# Substitutions in a minibinder against a Duganella DUF3757 protein

The target is a DUF3757 domain-containing protein from Duganella.

Target sequence: MRCVRIIAAANLAFATLEALAQGLPLPSRFQATGRACQGELVIQRQAILWSTPFSVCKAASYKLLDHENNTGLARYTYRLDQTTSACRYHVISLTHDGSKPEDIGWEVTGYYDPKSYEQDKAAGFPNGGTPDMMSCYLTRTFSQRPRP

Starting binder sequence: MTAELEVEDPRGRVKRLRVPVDRPPSVRLDGALDDVYTVTVSSPDDPPRSAEVTRSEEHPTYRIPLSNGLELEIEVLGKILNFVLARRRP

Modelled complex:
């Protein structure tokens, strides 16, 4: 009787499904400096906040549009939904340079709409330069919990 | 109000962009640390004016004064140049 093989096969299938669920840990918090970018980016399970001196995006919901995780660059792109009227950028793309530690090498790019994002993606994400998009260098911050 | 920019990289390649007062654009630098870029700004009220901008881990800020109490502020943050067209602050 070989019941052990059936159990092992089920465990292997279960492990492969868990590997496909990897993504950005939530919540993730970032800070930026400078006159264009001073503020924060906070990505939570059901909401995104991106605040700069020129645009405040409080999105009560969002949808993941793209997720790329190659050897040199991780990319997470979100469409922001139900944003406030002060929000100029309705798509954001967050990247991390895989050669950097987890706290630096982050950038966010805001796009006016999904069309602007798809145009930049089709062009291979060139070096910016339009008023319909803005990029900020980010430092990731890690929450501290109260000690017992 | 909108200004016109040219950003010239060390190889002589030029990127042209517009800077509205309420939408600061960004340019990603693809050169090496310490590379020098030439930023030229112009507007209907200002002839072209230039500054040399160095990519640096010190995150320097550069300012080009313009007419009517305006300035172009250029911020180097990582691999990103940010451009802010605004009234000069005291």
């Amino acid at each position: 009787m070989r019941c052990v093989r059936i159990i092992a096969a089920a465990n292997l299938a279960f492990a492969t499904l868990e590997a496909l669920a990897q993504g950005l840990p939530l919540p993730s918090r970032f800070q930026a400096t400078g006159r264009a970018c001073q503020g924060e980016l906070v990505i939570q399970r059901q909401a995104i906040l991106w605040s700069t001196p020129f645009s405040v995006c409080k999105a009560a919901s969002y949808k993941l549009l793209d997720h790329e995780n190659n050897t040199g660059l991780a990319r997470y792109t979100y469409r922001l939904d139900q944003t406030t009227s002060a929000c100029r950028y309705h798509v954001i793309s967050l990247t991390h340079d895989g050669s950097k530690p987890e706290d630096i090498g982050w950038e966010v790019t805001g796009y006016y709409d999904p069309k602007s994002y798809e145009q930049d993606k089709a062009a291979g994400f060139p070096n910016g330069g339009t008023p319909d998009m803005m990029s900020c260098y980010l430092t990731r911050t890690f929450s501290q919990r109260p000690r017992p | 109000m909108t200004a016109e920019l040219e950003v010239e990289d060390p190889r002589g390649r030029v990127k042209r962009l517009r800077v509205p007062v309420d939408r600061p654009p960004s340019v990603r630098l693809d050169g090496a640390l310490d590379d020098v870029y030439t930023v030229t700004v112009s507007s209907p009220d200002d002839p072209p004016r230039s500054a040399e901008v160095t990519r640096s881990e010190e995150h320097p800020t550069y300012r080009i004064p313009l007419s009517n109490g305006l300035e172009l502020e250029i911020e180097v943050l990582g691999k990103i140049l940010n451009f802010v067209l605004a009234r000069r602050r005291p």

All structures and outcomes here are computational predictions, with nothing measured experimentally.

## R18E and R87P

The candidate with R18E and R87P ranks about level with the starting design, which remains the baseline. Both strand positions are peripheral to the interface. Binder residue 18 loses a marginal contact with target P131, while residue 87 only grazes target R35 as either arginine or proline.

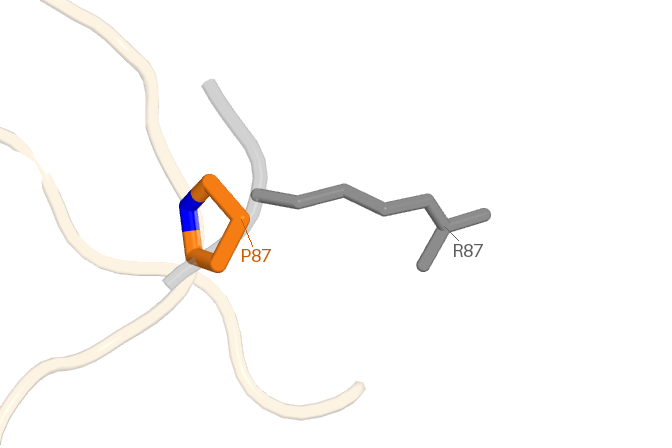
R87P, with the old side chain in gray and the new in orange; target residues, blue in close-ups, are too distant to appear here. Only one of the repeated predictions is pictured each time, with dashes for its possible hydrogen bonds; the text follows the consensus of the predictions, so the two can differ.

## S26Q and E73D

S26Q with E73D ranks far lower than the baseline. Binder S26, in strand 3, forms a backbone hydrogen bond with target G129. Q26 lacks it, and binder L17 and P20 lose their packing against target G129 and P131. Because D73 keeps the salt bridge to target R35, the likelier cause is that the longer glutamine disturbs the fit along the target's G129 loop.

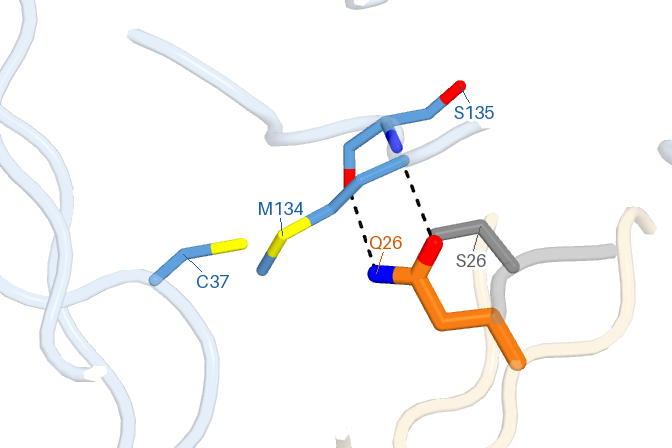
S26Q beside target C37, M134 and S135.

## L33V and I80L

Together, L33V and I80L rank higher, and both enter the baseline. Binder loop residue 33 has no stable target contact in either form. In strand 8, L80 rests against target E107, S135, C136 and Y137, as isoleucine does, while binder R23 loses its salt bridge to target D132. Leucine's branching may fit this patch better, but the contacts do not explain the gain.

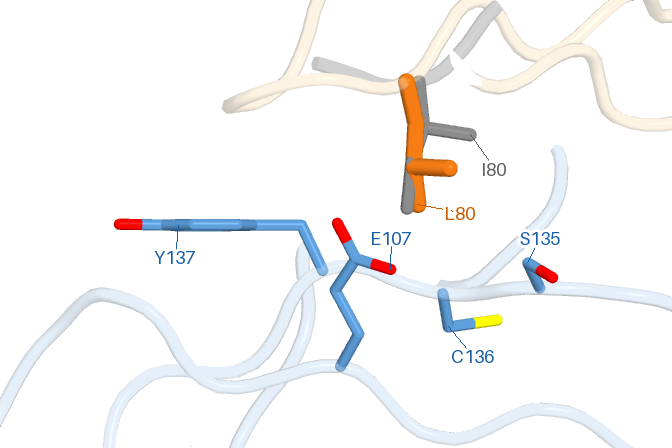
I80L with target E107, S135, C136 and Y137.

## R23K and R88E

The ranking is essentially unchanged by R23K and R88E, and neither is kept. Binder R23 lies against the similarly charged target R88, whereas K23 only skims it. Any relief from repulsion may be offset by lost packing. The binder's own residue 88, also in a loop, makes no lasting contact.

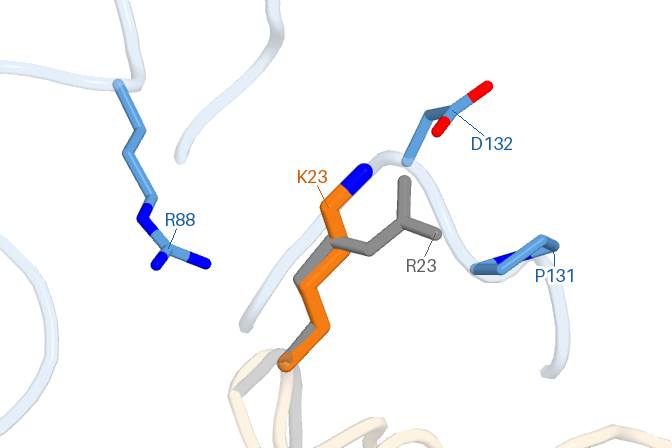
R23K near target R88, P131 and D132.

## R23Q and D30H

R23Q with D30H also ranks about the same, leaving the baseline in place. Neutral Q23 hydrogen-bonds to target R88 and the backbone of target P131, but binder loop residue 30 gives up its hydrogen bond to target N127. The effects may cancel, or both may be small.

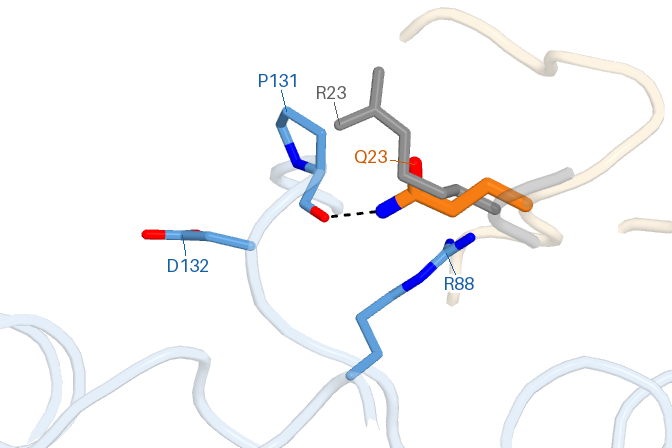
R23Q with target R88, P131 and D132.

## E71Q and L80M

Combining E71Q and L80M gives a far lower rank. Removing the charge from binder residue 71, in strand 7, breaks its salt bridge to target R35, and binder R87 loses its backbone hydrogen bond to the same arginine. M80 still meets target E107 and S135 but no longer C136 or Y137. Either set of losses could account for the drop.

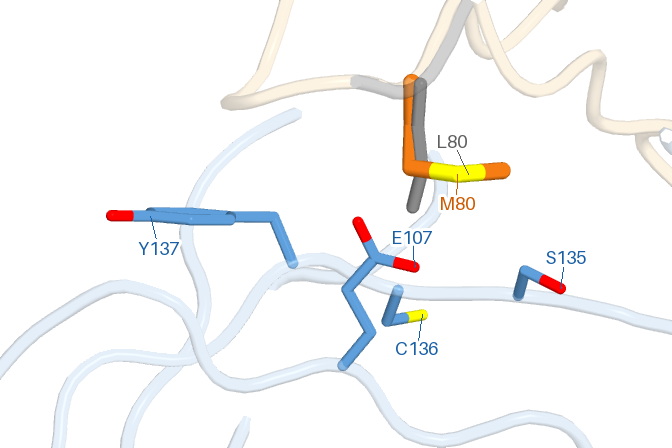
L80M alongside target E107, S135, C136 and Y137.

## P25V and V76S

The candidate carrying P25V and V76S ranks higher and becomes the baseline. In binder strand 3, P25 scarcely reaches target T130, whereas V25 lies against target G129, T130 and P131. Binder D22 and V84 also pick up contacts with target F54, and binder N82 with target M134, although binder R23 stops packing against target R88. Residue 76 has no stable target contact, so valine's closer fit to the loop is the more plausible cause, though it is not tested alone.

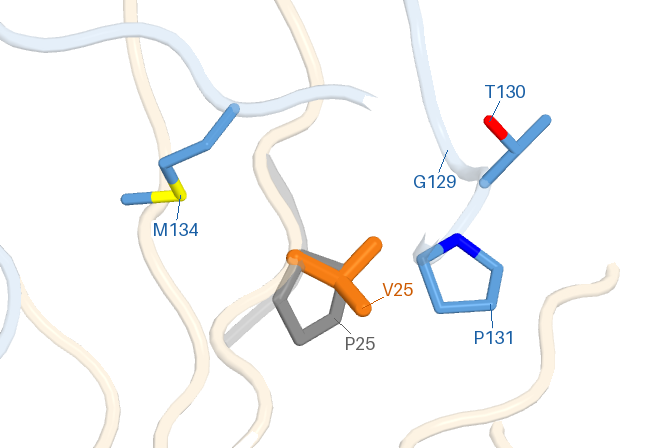
P25V next to target G129, T130, P131 and M134.

## P44E and K79R

P44E and K79R leave the rank much as it is and are not carried forward. Binder loop residue 44 stays out of the interface. R79 forms a salt bridge with target E107, which lysine hardly touches, and binder R28 gains hydrogen bonds, while binder N82 loses its bond to the backbone of target S135. The added polar contacts bring no net predicted benefit.

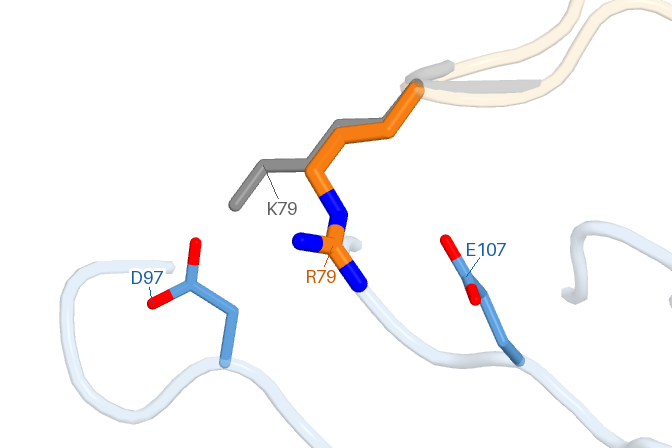
K79R with target D97 and E107.

## V25E and L80R

With V25E and L80R, the candidate ranks far lower. E25 gives up valine's packing along target G129 to P131, and binder L17, P20 and S26 lose contacts with that loop too. R80 gains a salt bridge to target E107 but leaves target C136 and Y137. Charged side chains appear to be poor replacements for nonpolar packing at one or both sites.

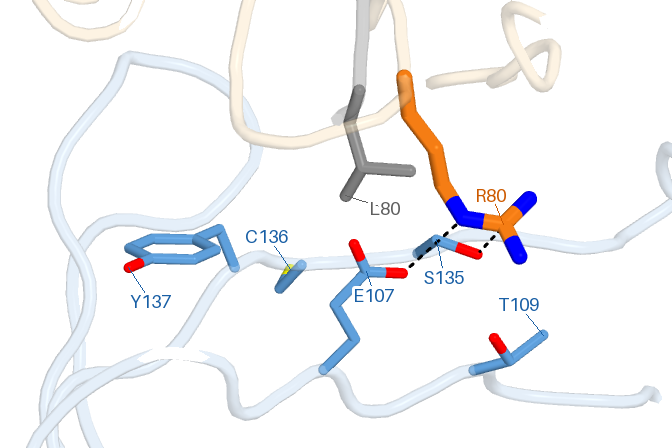
L80R among target E107, T109, S135, C136 and Y137.

## E75F and V84Y

The aromatic pair E75F and V84Y ranks far lower than the baseline. In binder strand 7, F75 cannot reproduce glutamate's hydrogen bond to the backbone of target R35. In strand 8, Y84 loses valine's contact with target A36. Binder E71 and R87 also lose their bonds to target R35, suggesting that added bulk disrupts the fit around this arginine.

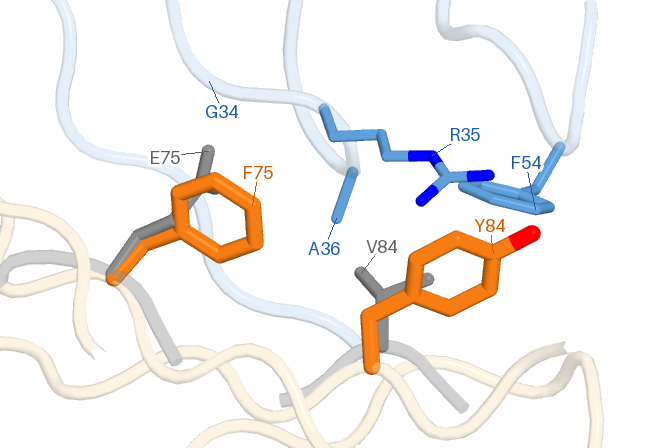
E75F and V84Y with target G34, R35, A36 and F54.

## K15H and E75D

K15H with E75D roughly ties with the baseline, which is retained. Binder residue 15 only brushes target N127 in either form. The shorter D75 keeps the hydrogen bond to the backbone of target R35 but loses the packing against target G34 and R35, apparently at little cost.

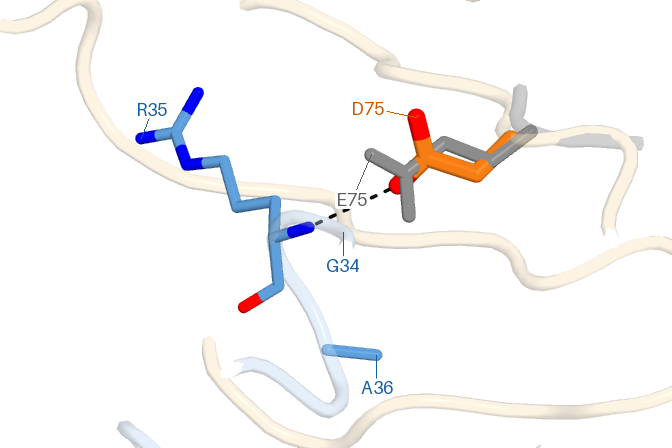
E75D beside target G34, R35 and A36.

## P24I and E71D

P24I and E71D send the rank far lower. In the baseline, binder loop residue P24 sits against target A36, F54 and M134, and binder E71 pairs with target R35. The candidate cannot be placed reliably on the target, so its contacts offer no explanation.

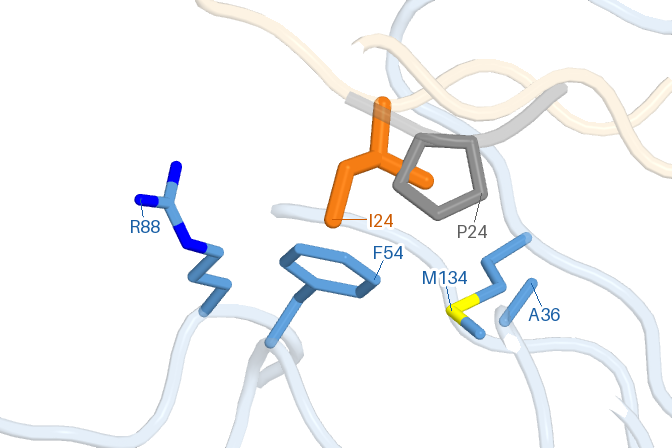
P24I with target A36, F54, R88 and M134.

## E75L and L80R

Pairing E75L with L80R ranks far lower as well. L75 loses the hydrogen bond to target R35. R80 again trades contact with target C136 and Y137 for a salt bridge to target E107, while binder R28 loses its own bridge to that glutamate. A second large drop with L80R points toward the arginine without isolating it.

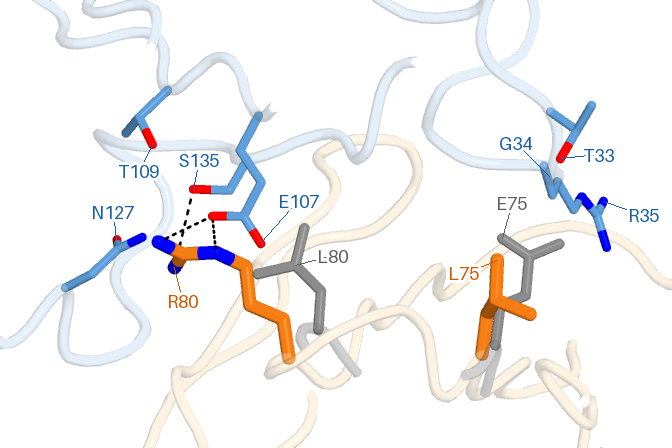
L80R and E75L with target residues including G34, R35, E107, N127 and S135.

## E75A and N82Q

E75A and N82Q make no appreciable difference to the rank, and the baseline stands. In binder strand 8, Q82 keeps asparagine's contacts with target M134 and S135 and adds target A36. A75 has no steady contact, which suggests that the glutamate is dispensable, unless Q82 compensates for it.

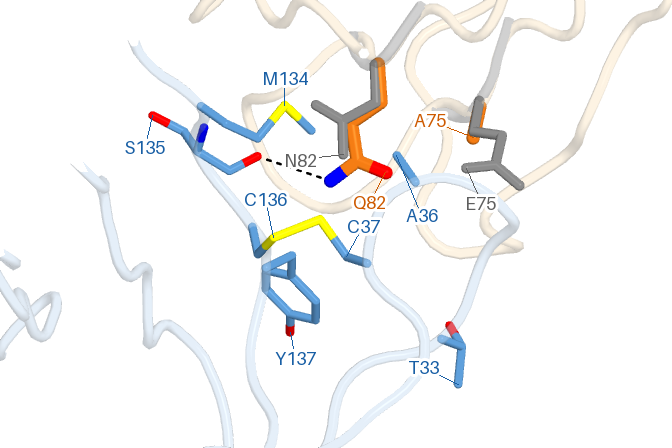
N82Q and E75A with target residues including T33, A36, M134 and S135.

## R28Q and E75K

The candidate with R28Q and E75K ranks on a par with the baseline and is not adopted. Binder Q28, in strand 3, loses the salt bridge to target E107 but preserves backbone pairing with target N127. K75 contacts only target G34. Neither original charge seems essential, although new packing by binder V27 and K79 may offset the losses.

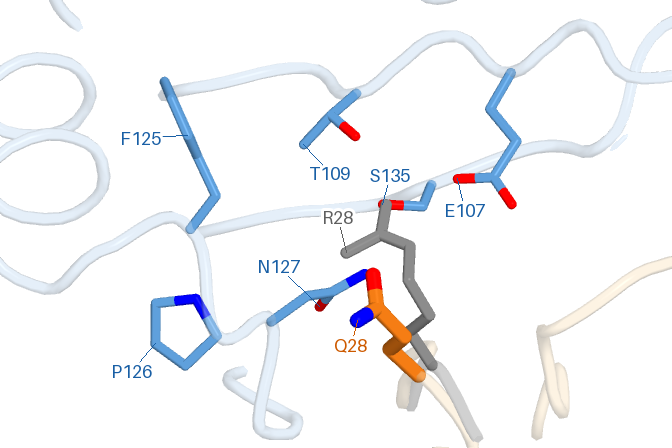
R28Q with target residues including E107, P126, N127 and S135.

## D22Y and L80S

D22Y with L80S ranks lower. Binder loop residue Y22 retains aspartate's contact with target F54 and its backbone hydrogen bond to target R88. The small, polar S80 hardly reaches target E107 and S135 and loses C136 and Y137, so missing leucine packing is the likelier cause.

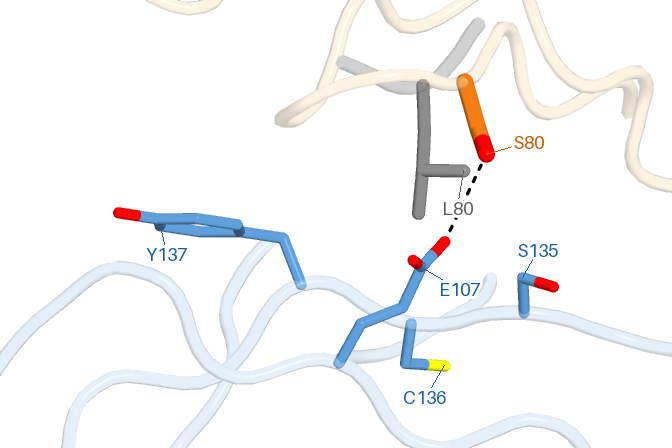
L80S near target E107, S135, C136 and Y137.

## R28T and V84K

A far lower rank follows R28T and V84K. Like the tolerated glutamine, binder T28 loses the bridge to target E107 but keeps backbone pairing with target N127. Suspicion therefore falls on K84, which loses contact with target R35 and A36 and puts a positive charge at a site next to that arginine. Binder E71 also loses its salt bridge to target R35.

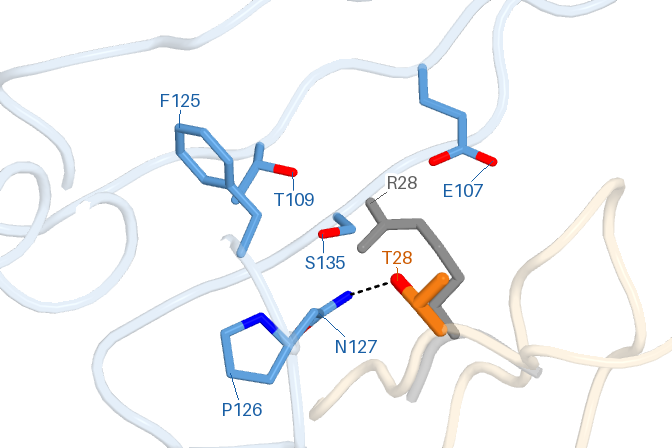
R28T with target residues including E107, F125, N127 and S135.

## P24W and V84D

P24W plus V84D ranks far lower than the baseline. Binder W24 meets the same target residues as proline, but with much more bulk. D84 replaces packing against target R35, A36 and F54 with a salt bridge to R35, while binder E71 loses its own. The new charge pair apparently cannot make up for the altered fit.

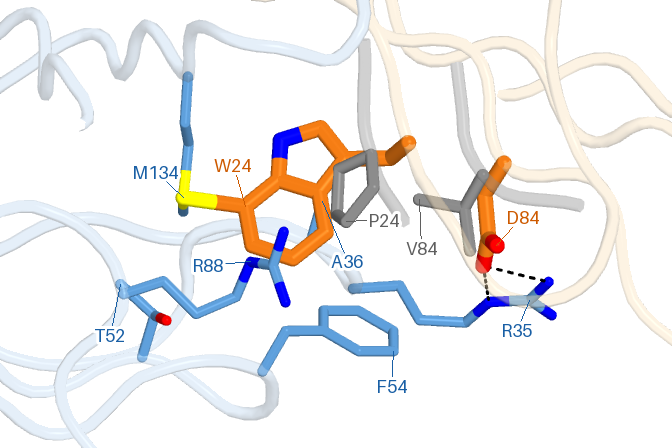
P24W and V84D with target residues including R35, A36, F54 and M134.

## L17E and P24N

L17E and P24N place the candidate far lower. Both binder residues keep their packing partners and add hydrogen bonds to the target backbone, at G129 and A36 respectively. However, binder V25 loses target T130 and P131, and binder D22 loses target F54. Proline's rigid ring may help position these neighbors, although the new charge at residue 17 could also contribute.

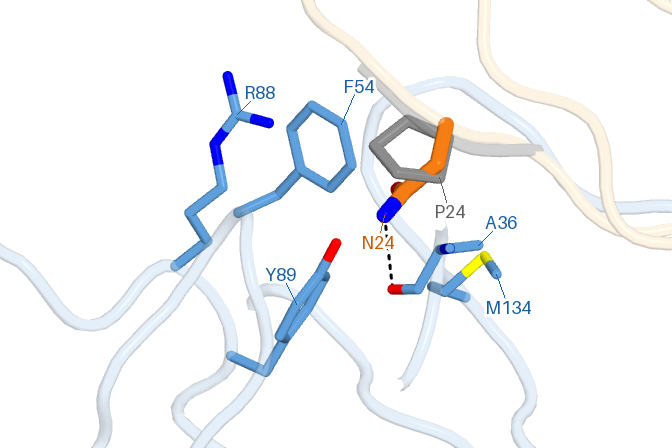
P24N beside target A36, F54, R88, Y89 and M134.

## The design with P25V, L33V, V76S and I80L

The best design carries P25V, L33V, V76S and I80L. It ranks higher than the starting design, and its interface is predicted with confidence.

Final binder sequence: MTAELEVEDPRGRVKRLRVPVDRPVSVRLDGAVDDVYTVTVSSPDDPPRSAEVTRSEEHPTYRIPLSNGLELEIESLGKLLNFVLARRRP

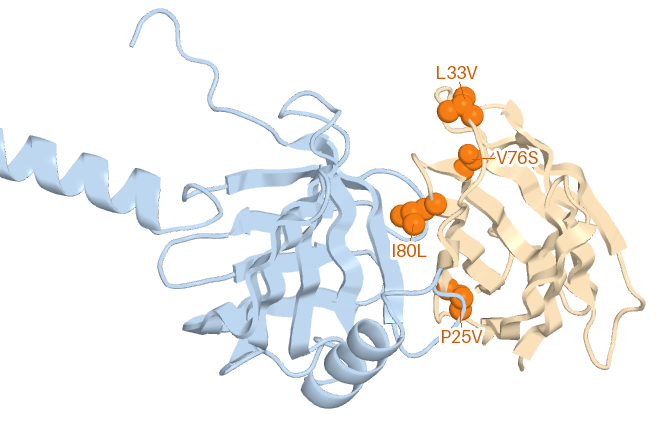
The whole final complex, with the target in pale blue, the binder in pale orange and side chains that differ from the start as orange spheres.

## What the predictions favor

The predictions favor modestly sized nonpolar side chains at the main packing sites. Binder P24 fits against target A36, F54 and M134, and binder V25 follows target G129 to P131. Binder L80 covers target E107 and S135 to Y137, while binder V84 meets target R35, A36 and F54. Because substitutions come in pairs, these individual preferences are inferences.

Around this packing, the favored designs keep a small serine at binder position 26, backbone pairing from positions 26 and 28 to target G129 and N127, and a glutamate at 71 that joins binder E73 in bridging to target R35. Binder positions 23 and 79 tolerate the polar replacements tried, and 75 accepts aspartate, alanine or lysine.

The changes to avoid are those seen in lower-ranking candidates: replacing binder P24 or E71, lengthening residue 26, placing charge at 25, 80 or 84, using methionine or serine at 80, and adding bulky residues at 84 or possibly 75. An extra salt bridge or hydrogen bond is not expected to improve binding when it comes at the cost of the nonpolar fit.